Designing a nanobody against a Maribellus cyclase

How does a binder cover greasy side chains without stranding the charged and polar groups around them? That is the problem at this site on a cyclase from Maribellus, where helices, strands and a loop bring both kinds of chemistry together. The sequence shown may be only one domain of the protein.

Target: MIASFVKHKVDNFEAWKKVYEEFSKVRKEKGVIGASVLQEISDPETVIVVHEFDNLDVASRFFESEELKNAMKNAGVQGQPEIWIGNVKERTPF

Starting nanobody: QVQLQESGGGLVQAGGSLRLSCAASGRTLDVLAYGWFRQAPGKEREFVAAIIVFFGETYDADSVKGRFAISRDNAKNTVYLQMNSLKPEDTAVYYCAAALIARGLSRPEEYDYWGQGTQVTVSS

Co-folded model of the target and the binder:
């Protein structure tokens, strides 16, 4: 299982979150099996999006999709994102 | 481990064009960004362009904006630098670099792997 972390600066958090929520069905169809949205504690216009995928091929197709490109454009994402991807080796629900 | 091999350098007249290639091999699935840097004699290594893997977003240094374009062929694990309207000031050794985390892409210290470099010489 793969988790991606993408940190964005956004124009406005609430506007971004609306577009993100509207994209929920497409995320599921494109193979996102888990998601978390984090807002930086001291900067409300900086978001960190965590997505989980079964494997790297699924993640690659999601990130290269035209649907994602259009959603990010509509969501008001700014500048250069910061990206980290890794294998999920452990999840503890407590 | 990622190995990078640049090619396509050479001598070209001012106003001309050149296309650099960077072949990536080894554990390339972990790479999230590729960059091109250049170094002229007696100068520090200078950012030229970068591409984020998967998203396809590109970033160019102001000095080359509109003249140079970075691109990537995922199927061939190859990164390109198309250089147009070349100037004598573009004369340098050009380096390909790869990063395991996509952040601060204009900073050389954010890149984990480096090629050997290829010489580009622009004559006036």
């Amino acid at each position: 299982m793969i988790a991606s972390f993408v940190k964005h600066k956004v124009d406005n958090f609430e506007a971004w979150k609306k577009v993100y929520e509207e994209f929920s069905k497409v995320r599921k169809e494109k193979g996102v099996i888990g998601a978390s949205v984090l807002q930086e504690i001291s900067d409300p216009e900086t978001v960190i999006v965590v997505h989980e995928f079964d494997n790297l091929d699924v993640a690659s197709r999601f990130f290269e999709s035209e649907e994602l490109k259009n959603a990010m454009k509509n969501a008001g994402v700014q500048g250069q994102p910061e990206i980290w991807i890794g294998n999920v080796k452990e999840r503890t629900p407590f | 481990q990622v190995q990078l091999q640049e090619s396509g350098g050479g001598l070209v007249q001012a106003g001309g064009s050149l296309r650099l290639s960077c072949a990536a091999s080894g554990r390339t699935l972990d790479v999230l960004a590729y960059g091109w840097f250049r170094q002229a004699p007696g100068k520090e290594r200078e950012f030229v362009a970068a591409i984020i893997v998967f998203f396809g977003e590109t970033y160019d240094a102001d000095s080359v904006k509109g003249r140079f374009a970075i691109s990537r062929d995922n199927a061939k694990n190859t990164v390109y630098l198309q250089m147009n309207s070349l100037k004598p000031e573009d004369t340098a050794v050009y380096y390909c670099a790869a990063a395991l985390i996509a952040r601060g892409l204009s900073r050389p210290e954010e890149y984990d792997y480096w090629g050997q470099g290829t010489q580009v010489t622009v004559s006036s």

Every structure and binding outcome here is a computer prediction, and none is measured. Numbering runs sequentially along each chain, without an antibody numbering scheme. Mutations are always in the binder, and each design is made from the current lead and compared with it.

1. We begin in CDR2 with Phe54Tyr and Phe55Tyr. Phe54 touches the target's Ser60 and Phe63, and Phe55 its Val6, Phe63 and Ile83. Does this design bind less well than the starting nanobody? Prediction: no, far better, and it becomes the current lead. Tyr54 now meets target Val6, His8, Phe63, Leu68, Met72 and Ile83. Tyr55 moves against Lys69 and Met72 and forms a backbone-to-backbone hydrogen bond with Phe63. The binder's Val53 also reaches target Glu64, and its framework Arg72 forms a salt bridge there. The rearranged rings probably cover the hydrophobic patch more fully, though neither mutation can claim the credit alone.

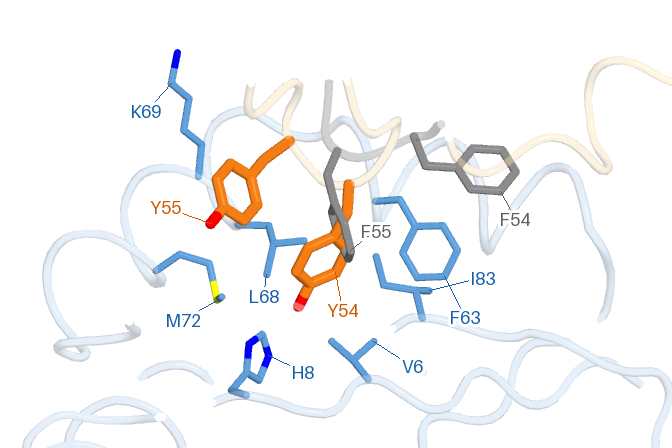
Phe54Tyr and Phe55Tyr, with old side chains gray, new ones orange and target residues, including Val6, Phe63, Met72 and Ile83, blue. Here and below, any dashes link polar atoms that lie close in one sampled model; the text goes by what most predictions agree on, which may be fewer bonds.

2. Tyr54Asn changes the ring on that patch, and Arg103Ser changes a CDR3 residue lying against target Glu82. Is this design worse at binding than the current lead? Prediction: yes, far worse. The model cannot place the binder reliably. Small polar side chains plausibly leave the patch uncovered and Glu82 without a positive neighbor.

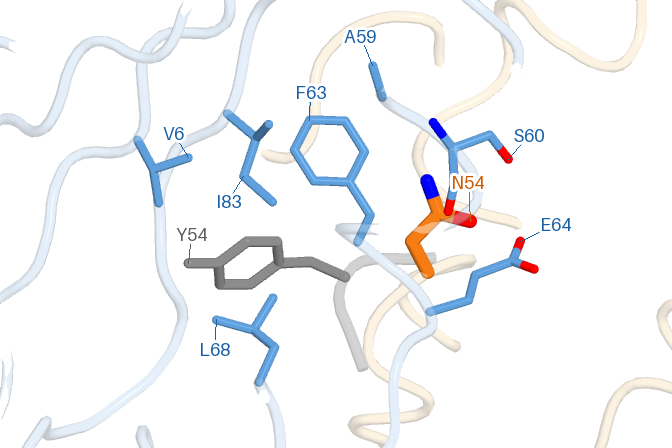
Tyr54Asn laid onto the earlier design's pose, near target Val6, Phe63, Leu68 and Ile83.

3. Leu29Val alters CDR1 where it touches target Leu56, while Tyr55Leu replaces the ring beside Lys69 and Met72. Does binding survive intact? Prediction: no, it weakens sharply. No dependable pose emerges. Both replacements are hydrophobic but smaller, so reach or shape may matter as well as greasiness.

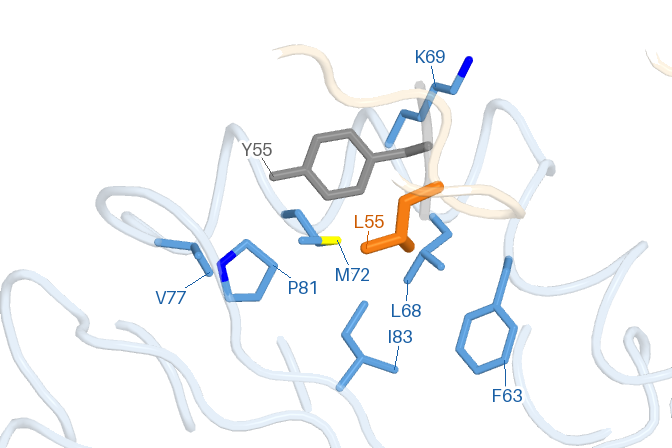
Tyr55Leu with target Phe63, Leu68, Lys69 and Met72.

4. Next come Leu32Phe and Tyr55Phe. Leu32, in CDR1, rests on the target's Ile83, Trp84 and Ile85, and Tyr55 on its Lys69 and Met72. Pick the word for this design's binding: stronger or weaker? Prediction: much weaker. Its placement is uncertain. A ring at 32 could crowd the strand, or the missing hydroxyl at 55 could be responsible.

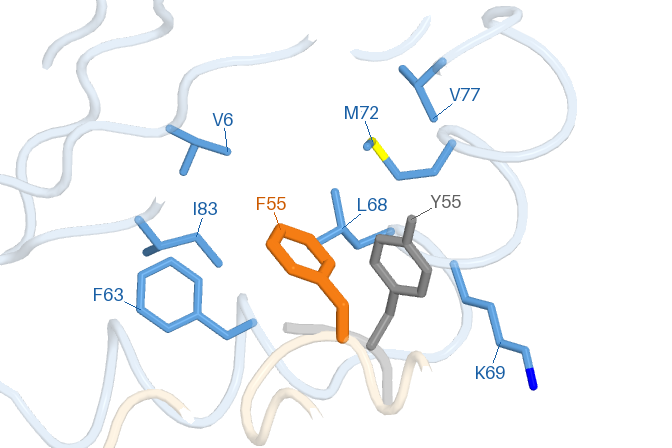
Tyr55Phe laid onto the earlier design's pose, near target Phe63, Lys69 and Met72.

5. Val53Leu lengthens a CDR2 side chain touching target Glu64, and Tyr55Phe changes the residue whose backbone bonds to Phe63. Any binding penalty? Prediction: yes, a large one. Leu53 finds no lasting partner, and Phe55 loses the backbone bond and returns to Val6, Phe63 and Ile83, as in the starting nanobody. Binder Tyr54 loses target His8 and Met72, and binder Leu29 loses Leu56. The loop seems to slip back toward its original arrangement.

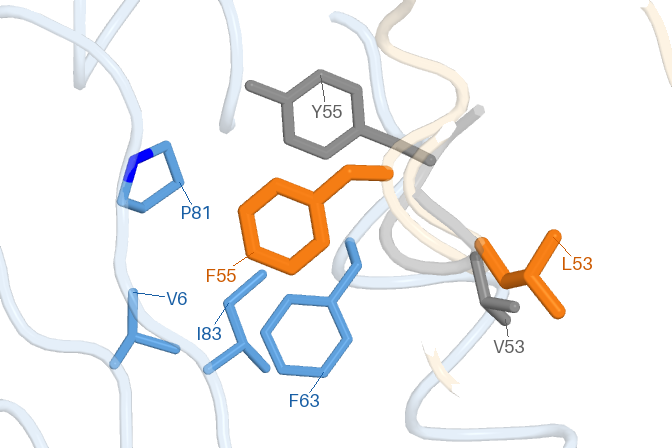
Tyr55Phe and Val53Leu, with the old binder laid onto the new pose, near target Val6, Phe63, Pro81 and Ile83.

6. Tyr54Phe takes the hydroxyl from the ring on target Phe63 and its neighbors. Leu105Ile changes a CDR3 residue that touches Gln80 and hydrogen-bonds to it through the backbone. Does this design bind less well than the current lead? Prediction: yes, far less well. The model settles on no trustworthy arrangement, so contacts cannot say whether the lost hydroxyl or the shifted branch matters more.

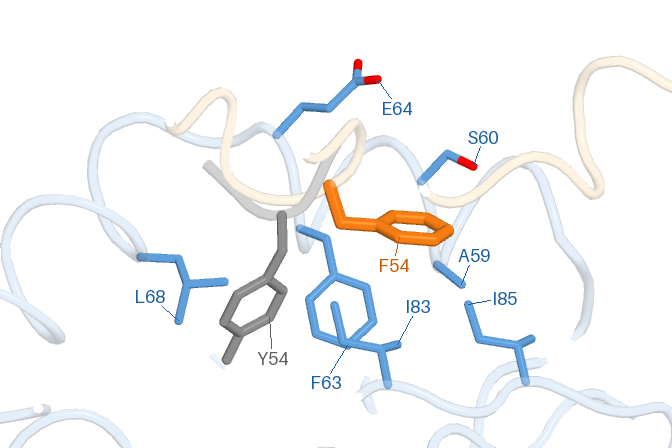
Tyr54Phe with target Ser60, Phe63, Leu68 and Ile83.

7. Leu29Arg puts a charge where leucine meets target Leu56. Ala102Leu enlarges a CDR3 residue that sits against Ile83, backbone bonded to backbone. Is this design a worse binder? Prediction: yes, much worse. There is no reliable pose to inspect. Backbone pairing needs a close approach, which a larger side chain at 102 may obstruct.

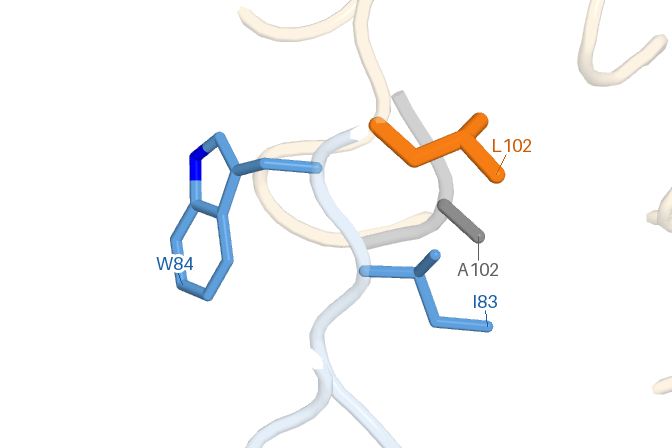
Ala102Leu with target Ile83 and Trp84.

8. Asp30Glu extends a CDR1 residue that only grazes target Leu56, and Arg103Lys swaps the positive group beside Glu82. Does binding survive intact? Prediction: yes, and it improves, making this the current lead. Glu30 brushes Leu56 and Ile85, Lys103 stays against Glu82, and binder Tyr54 loses target His8 and Met72. Both charges are conserved, and the contacts offer no clear explanation for the gain.

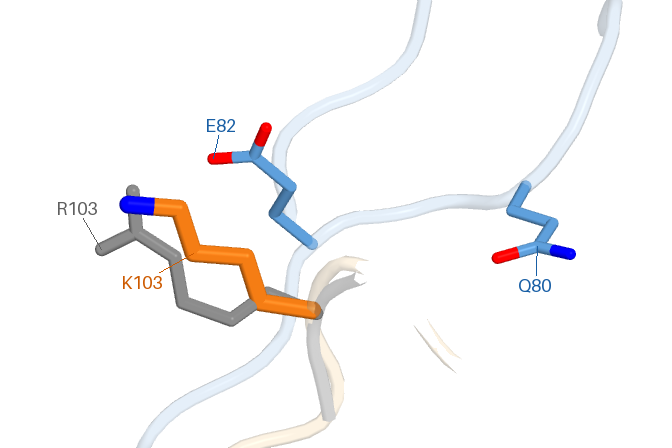
Arg103Lys with target Gln80 and Glu82.

9. Now take Tyr54Phe with Leu105Arg. Tyr54 touches the target's Val6, Phe63, Leu68 and Ile83, and Leu105 lies against its Gln80. Stronger or weaker? Prediction: weaker by a wide margin. The binder's position is unresolved. Phe54 appears here and in design 6 with different partners, which casts suspicion on it, although position 105 changes both times.

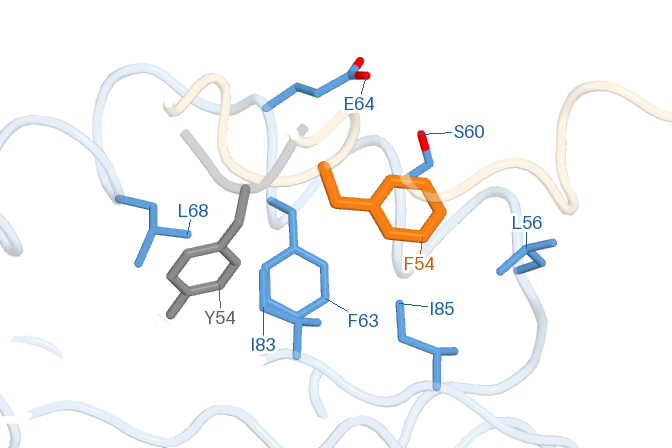
Tyr54Phe with target Phe63, Glu64, Leu68 and Ile83.

10. Leu29Met and Glu30Pro both fall in CDR1, where Leu29 contacts target Leu56 and Glu30 skims Leu56 and Ile85. Is there a cost to binding? Prediction: yes, a heavy one. Pro30 settles against Leu56 and Ile85, but Met29 holds no steady contact, and binder Asn74 loses a hydrogen bond to target Glu64. Proline's rigid backbone may reshape the loop at its neighbor's expense.

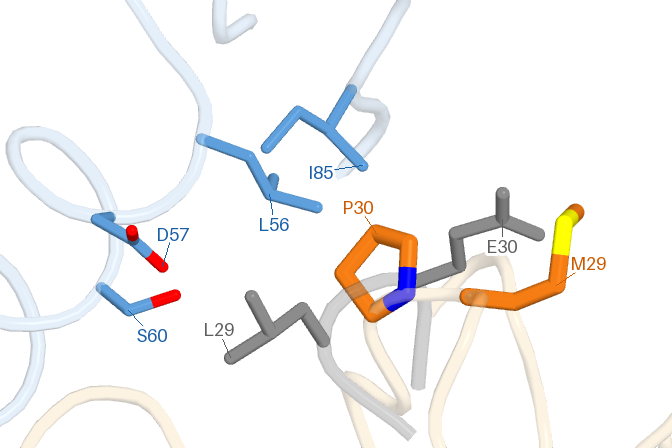
Glu30Pro and Leu29Met with target Leu56, Asp57, Ser60 and Ile85.

11. Glu30Met removes a charge lightly touching target Leu56 and Ile85. Tyr55Phe alters the ring that now lies against Leu68, Lys69 and Met72. Does this design bind less well? Prediction: yes, far less well. Met30 merely grazes Leu56, and binder Leu29 gains target Asp57. Phe55 keeps the backbone bond to Phe63 and trades Leu68 for Pro81. Such modest shifts do not explain so large a drop.

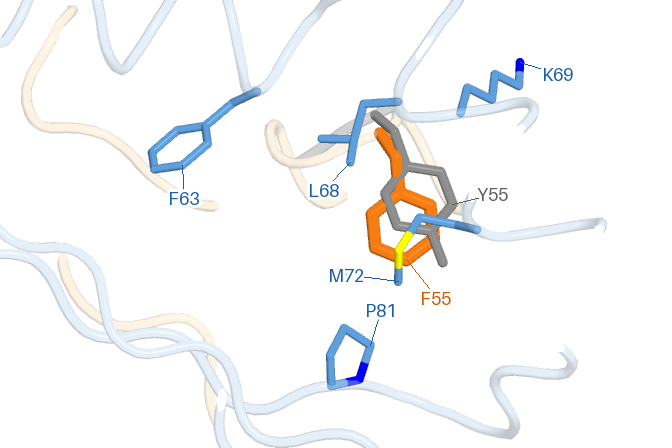
Tyr55Phe with target Phe63, Leu68, Lys69, Met72 and Pro81.

12. Tyr54Phe and Tyr55Phe restore the original rings, one at the patch around target Val6 and Ile83, the other beside Leu68, Lys69 and Met72. Is this design worse than the current lead? Prediction: yes, far worse. The model finds no convincing pose. Only the two hydroxyls differ, so at least one matters. Neither shows a hydrogen bond to the target; perhaps they help orient the rings by preferring a more polar environment.

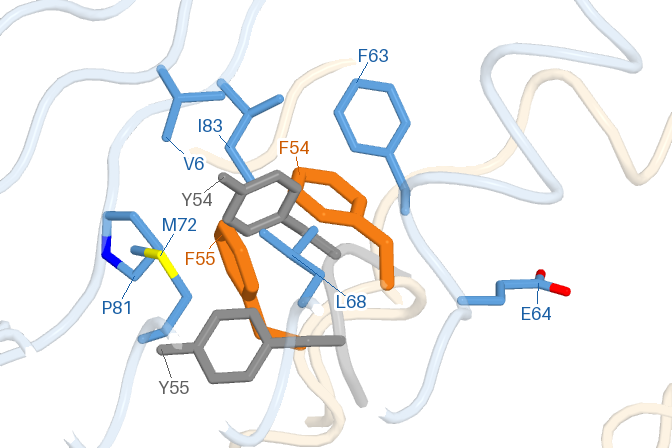
Tyr55Phe and Tyr54Phe with target Val6, Phe63, Leu68, Met72 and Ile83.

13. Tyr54Thr puts a short side chain where the ring covers target Val6, Phe63, Leu68 and Ile83. Ile101Met changes CDR3's contact with Trp84. Does binding come through intact? Prediction: no, it weakens greatly. The complex cannot be modelled with confidence. Threonine has a hydroxyl but lacks tyrosine's reach and flat face, suggesting that position 54 needs both ring and hydroxyl, though Met101 may share the blame.

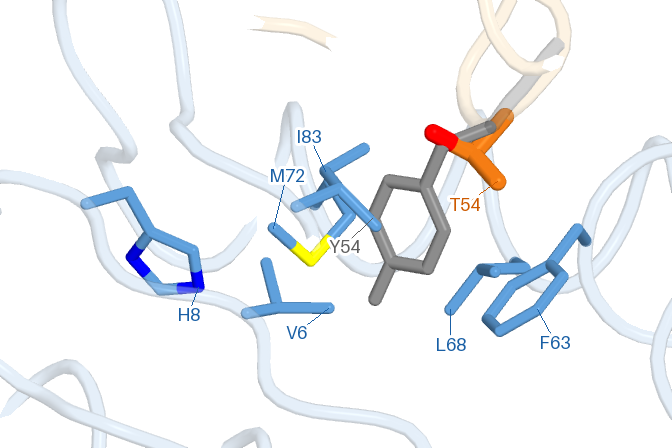
Tyr54Thr with target Val6, Phe63, Leu68 and Ile83.

14. Leu29Arg, at the contact with target Leu56, is now paired with Tyr55Phe, at the contact with Leu68, Lys69 and Met72. Which word fits, stronger or weaker? Prediction: far weaker. Arg29 forms a salt bridge with Asp57, but Phe55 retains only Met72 and loses its backbone bond, while binder Asn74 leaves target Glu64. An ion pair competing with water probably cannot repay those losses.

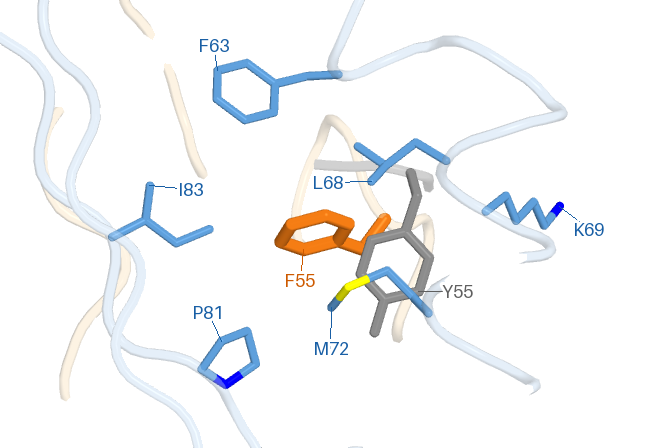
Tyr55Phe with target Phe63, Leu68, Lys69 and Met72.

15. Glu57Tyr and Tyr59Thr together move a tyrosine along CDR2. Glu57 has no consistent target contact, while Tyr59 rests on target Gln80. Any binding penalty? Prediction: none; it is a bonus, and this becomes the current lead. Tyr57 lies along Gly79, Gln80 and Pro81 and hydrogen-bonds to the Gln80 backbone, while Thr59 just brushes Gln80. Binder Ile52 gains Gln80 and Ile83, and Leu29 gains Asp57. This apparently outweighs the loss of Val53's contact with target Glu64 and of the hydrogen bonds from binder Asn74 and Leu105. A ring suits a flat stretch of glycine and proline, though Thr59's share is unknown.

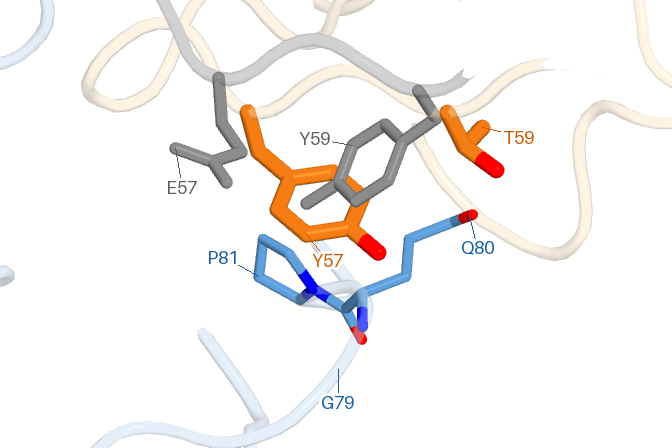
Glu57Tyr and Tyr59Thr with target Gly79, Gln80 and Pro81.

16. Tyr54Phe is combined with Lys103Arg. In the current lead Tyr54 touches target Val6, Phe63, Leu68, Met72 and Ile83, and Lys103 touches Glu82. Does this design bind less well? Prediction: yes, much less well. Phe54 keeps those partners and adds Pro81, and Arg103 stays on Glu82. Other contacts come and go, with binder Gly104 losing its backbone bond to Gln80 and Tyr55 losing Leu68. Since an earlier lead carries Arg103, the missing hydroxyl is the likelier cause, but the contacts do not show why.

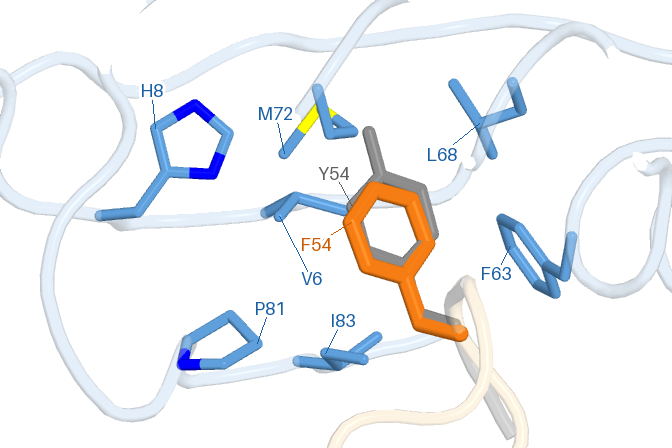
Tyr54Phe with target Val6, Phe63, Leu68, Met72, Pro81 and Ile83.

17. Tyr55His changes the ring against target Leu68, Lys69 and Met72, and Tyr57Phe the ring along Gly79, Gln80 and Pro81. Is this design worse at binding? Prediction: yes, far worse. His55 keeps the backbone bond to Phe63 but loses Leu68. Phe57 keeps its neighbors but lacks the hydrogen bond to Gln80, and binder Ile52 loses Ile83. The smaller ring and the absent hydroxyl could each contribute.

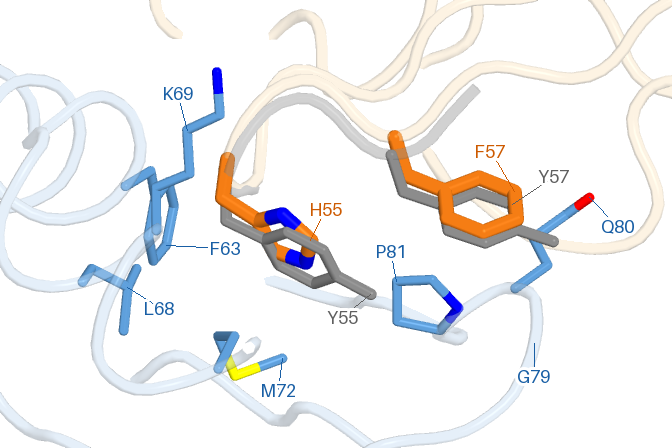
Tyr55His and Tyr57Phe with target Phe63, Leu68, Lys69, Met72, Gln80 and Pro81.

18. Ala102Trp and Lys103Arg alter adjacent CDR3 residues, the first paired with the backbone of target Ile83, the second beside Glu82. Does binding survive intact? Prediction: no, it weakens severely. Trp102 spreads from Gln80 to Trp84, yet the backbone bond disappears and Arg103 loses its hold on Glu82. Binder Leu32 also leaves Trp84, and Ile52 leaves Gln80 and Ile83. The bulk probably props the binder away from the strand, as leucine may in design 7.

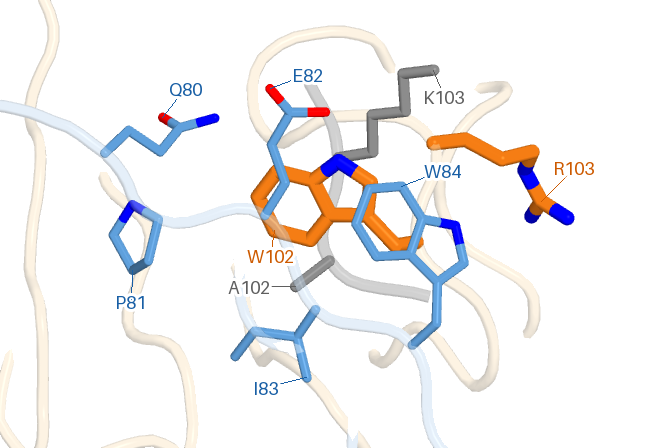
Ala102Trp and Lys103Arg with target Gln80, Pro81, Glu82, Ile83 and Trp84.

19. Thr59Ala in CDR2 and Leu105Trp in CDR3 change residues that each make only glancing contact with target Gln80. Is binding stronger or weaker? Prediction: much weaker. Trp105 presses against Gln80 and hydrogen-bonds to it, while Ala59 has no stable contact. Binder Val53 gains Glu64 and Lys103 gains Trp84, but Leu32 loses Trp84 and Ile52 loses Pro81 and Ile83. New contacts at the polar rim seem a poor exchange for hydrophobic ones along the strand.

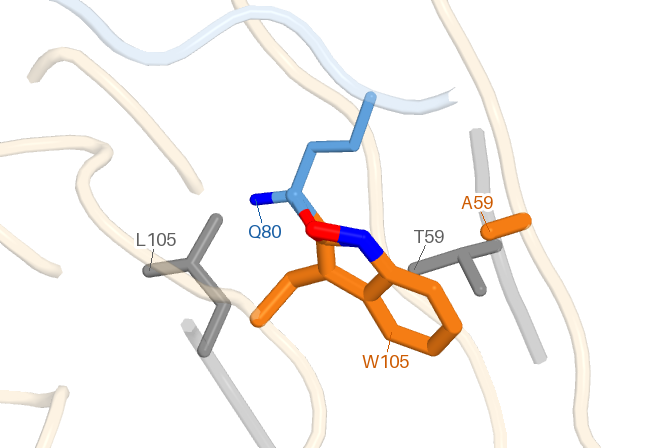
Leu105Trp and Thr59Ala with target Gln80.

The best overall is design 15, which carries Asp30Glu, Phe54Tyr, Phe55Tyr, Glu57Tyr, Tyr59Thr and Arg103Lys. It is predicted to bind far better than the starting nanobody, and its interface is modelled with confidence.

Final nanobody: QVQLQESGGGLVQAGGSLRLSCAASGRTLEVLAYGWFRQAPGKEREFVAAIIVYYGYTTDADSVKGRFAISRDNAKNTVYLQMNSLKPEDTAVYYCAAALIAKGLSRPEEYDYWGQGTQVTVSS

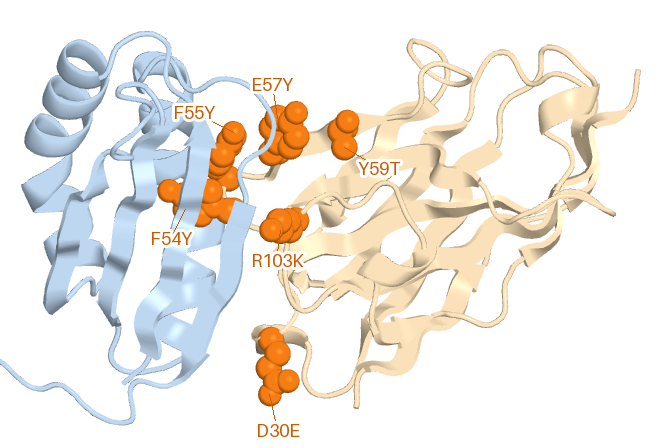
The whole final complex, with the target pale blue, the binder pale orange and side chains that differ from the start as orange spheres.

So what does this target want from a binder? With mutations always tested in pairs, single positions are judged by inference, but the predictions favor three tyrosines in CDR2. Tyr54 covers the target's Val6, Phe63, Leu68, Met72 and Ile83. Tyr55 lies against Leu68, Lys69 and Met72 while bonding to the Phe63 backbone. Tyr57 covers the loop from Gly79 to Pro81 and bonds to Gln80.

Along the target's strand, they favor medium-sized aliphatic side chains at binder positions 32, 52 and 101, a small alanine at 102 for backbone pairing with Ile83, and lysine at 103 beside Glu82. The binder's Gly104 bonds to target Gln80, its Leu29 rests on Leu56, and its Arg72 pairs with Glu64. The predictions argue against replacing any of the three tyrosines, even with phenylalanine, against bulk at 102, and against gaining a polar contact at the rim by giving up hydrophobic contacts or backbone bonds.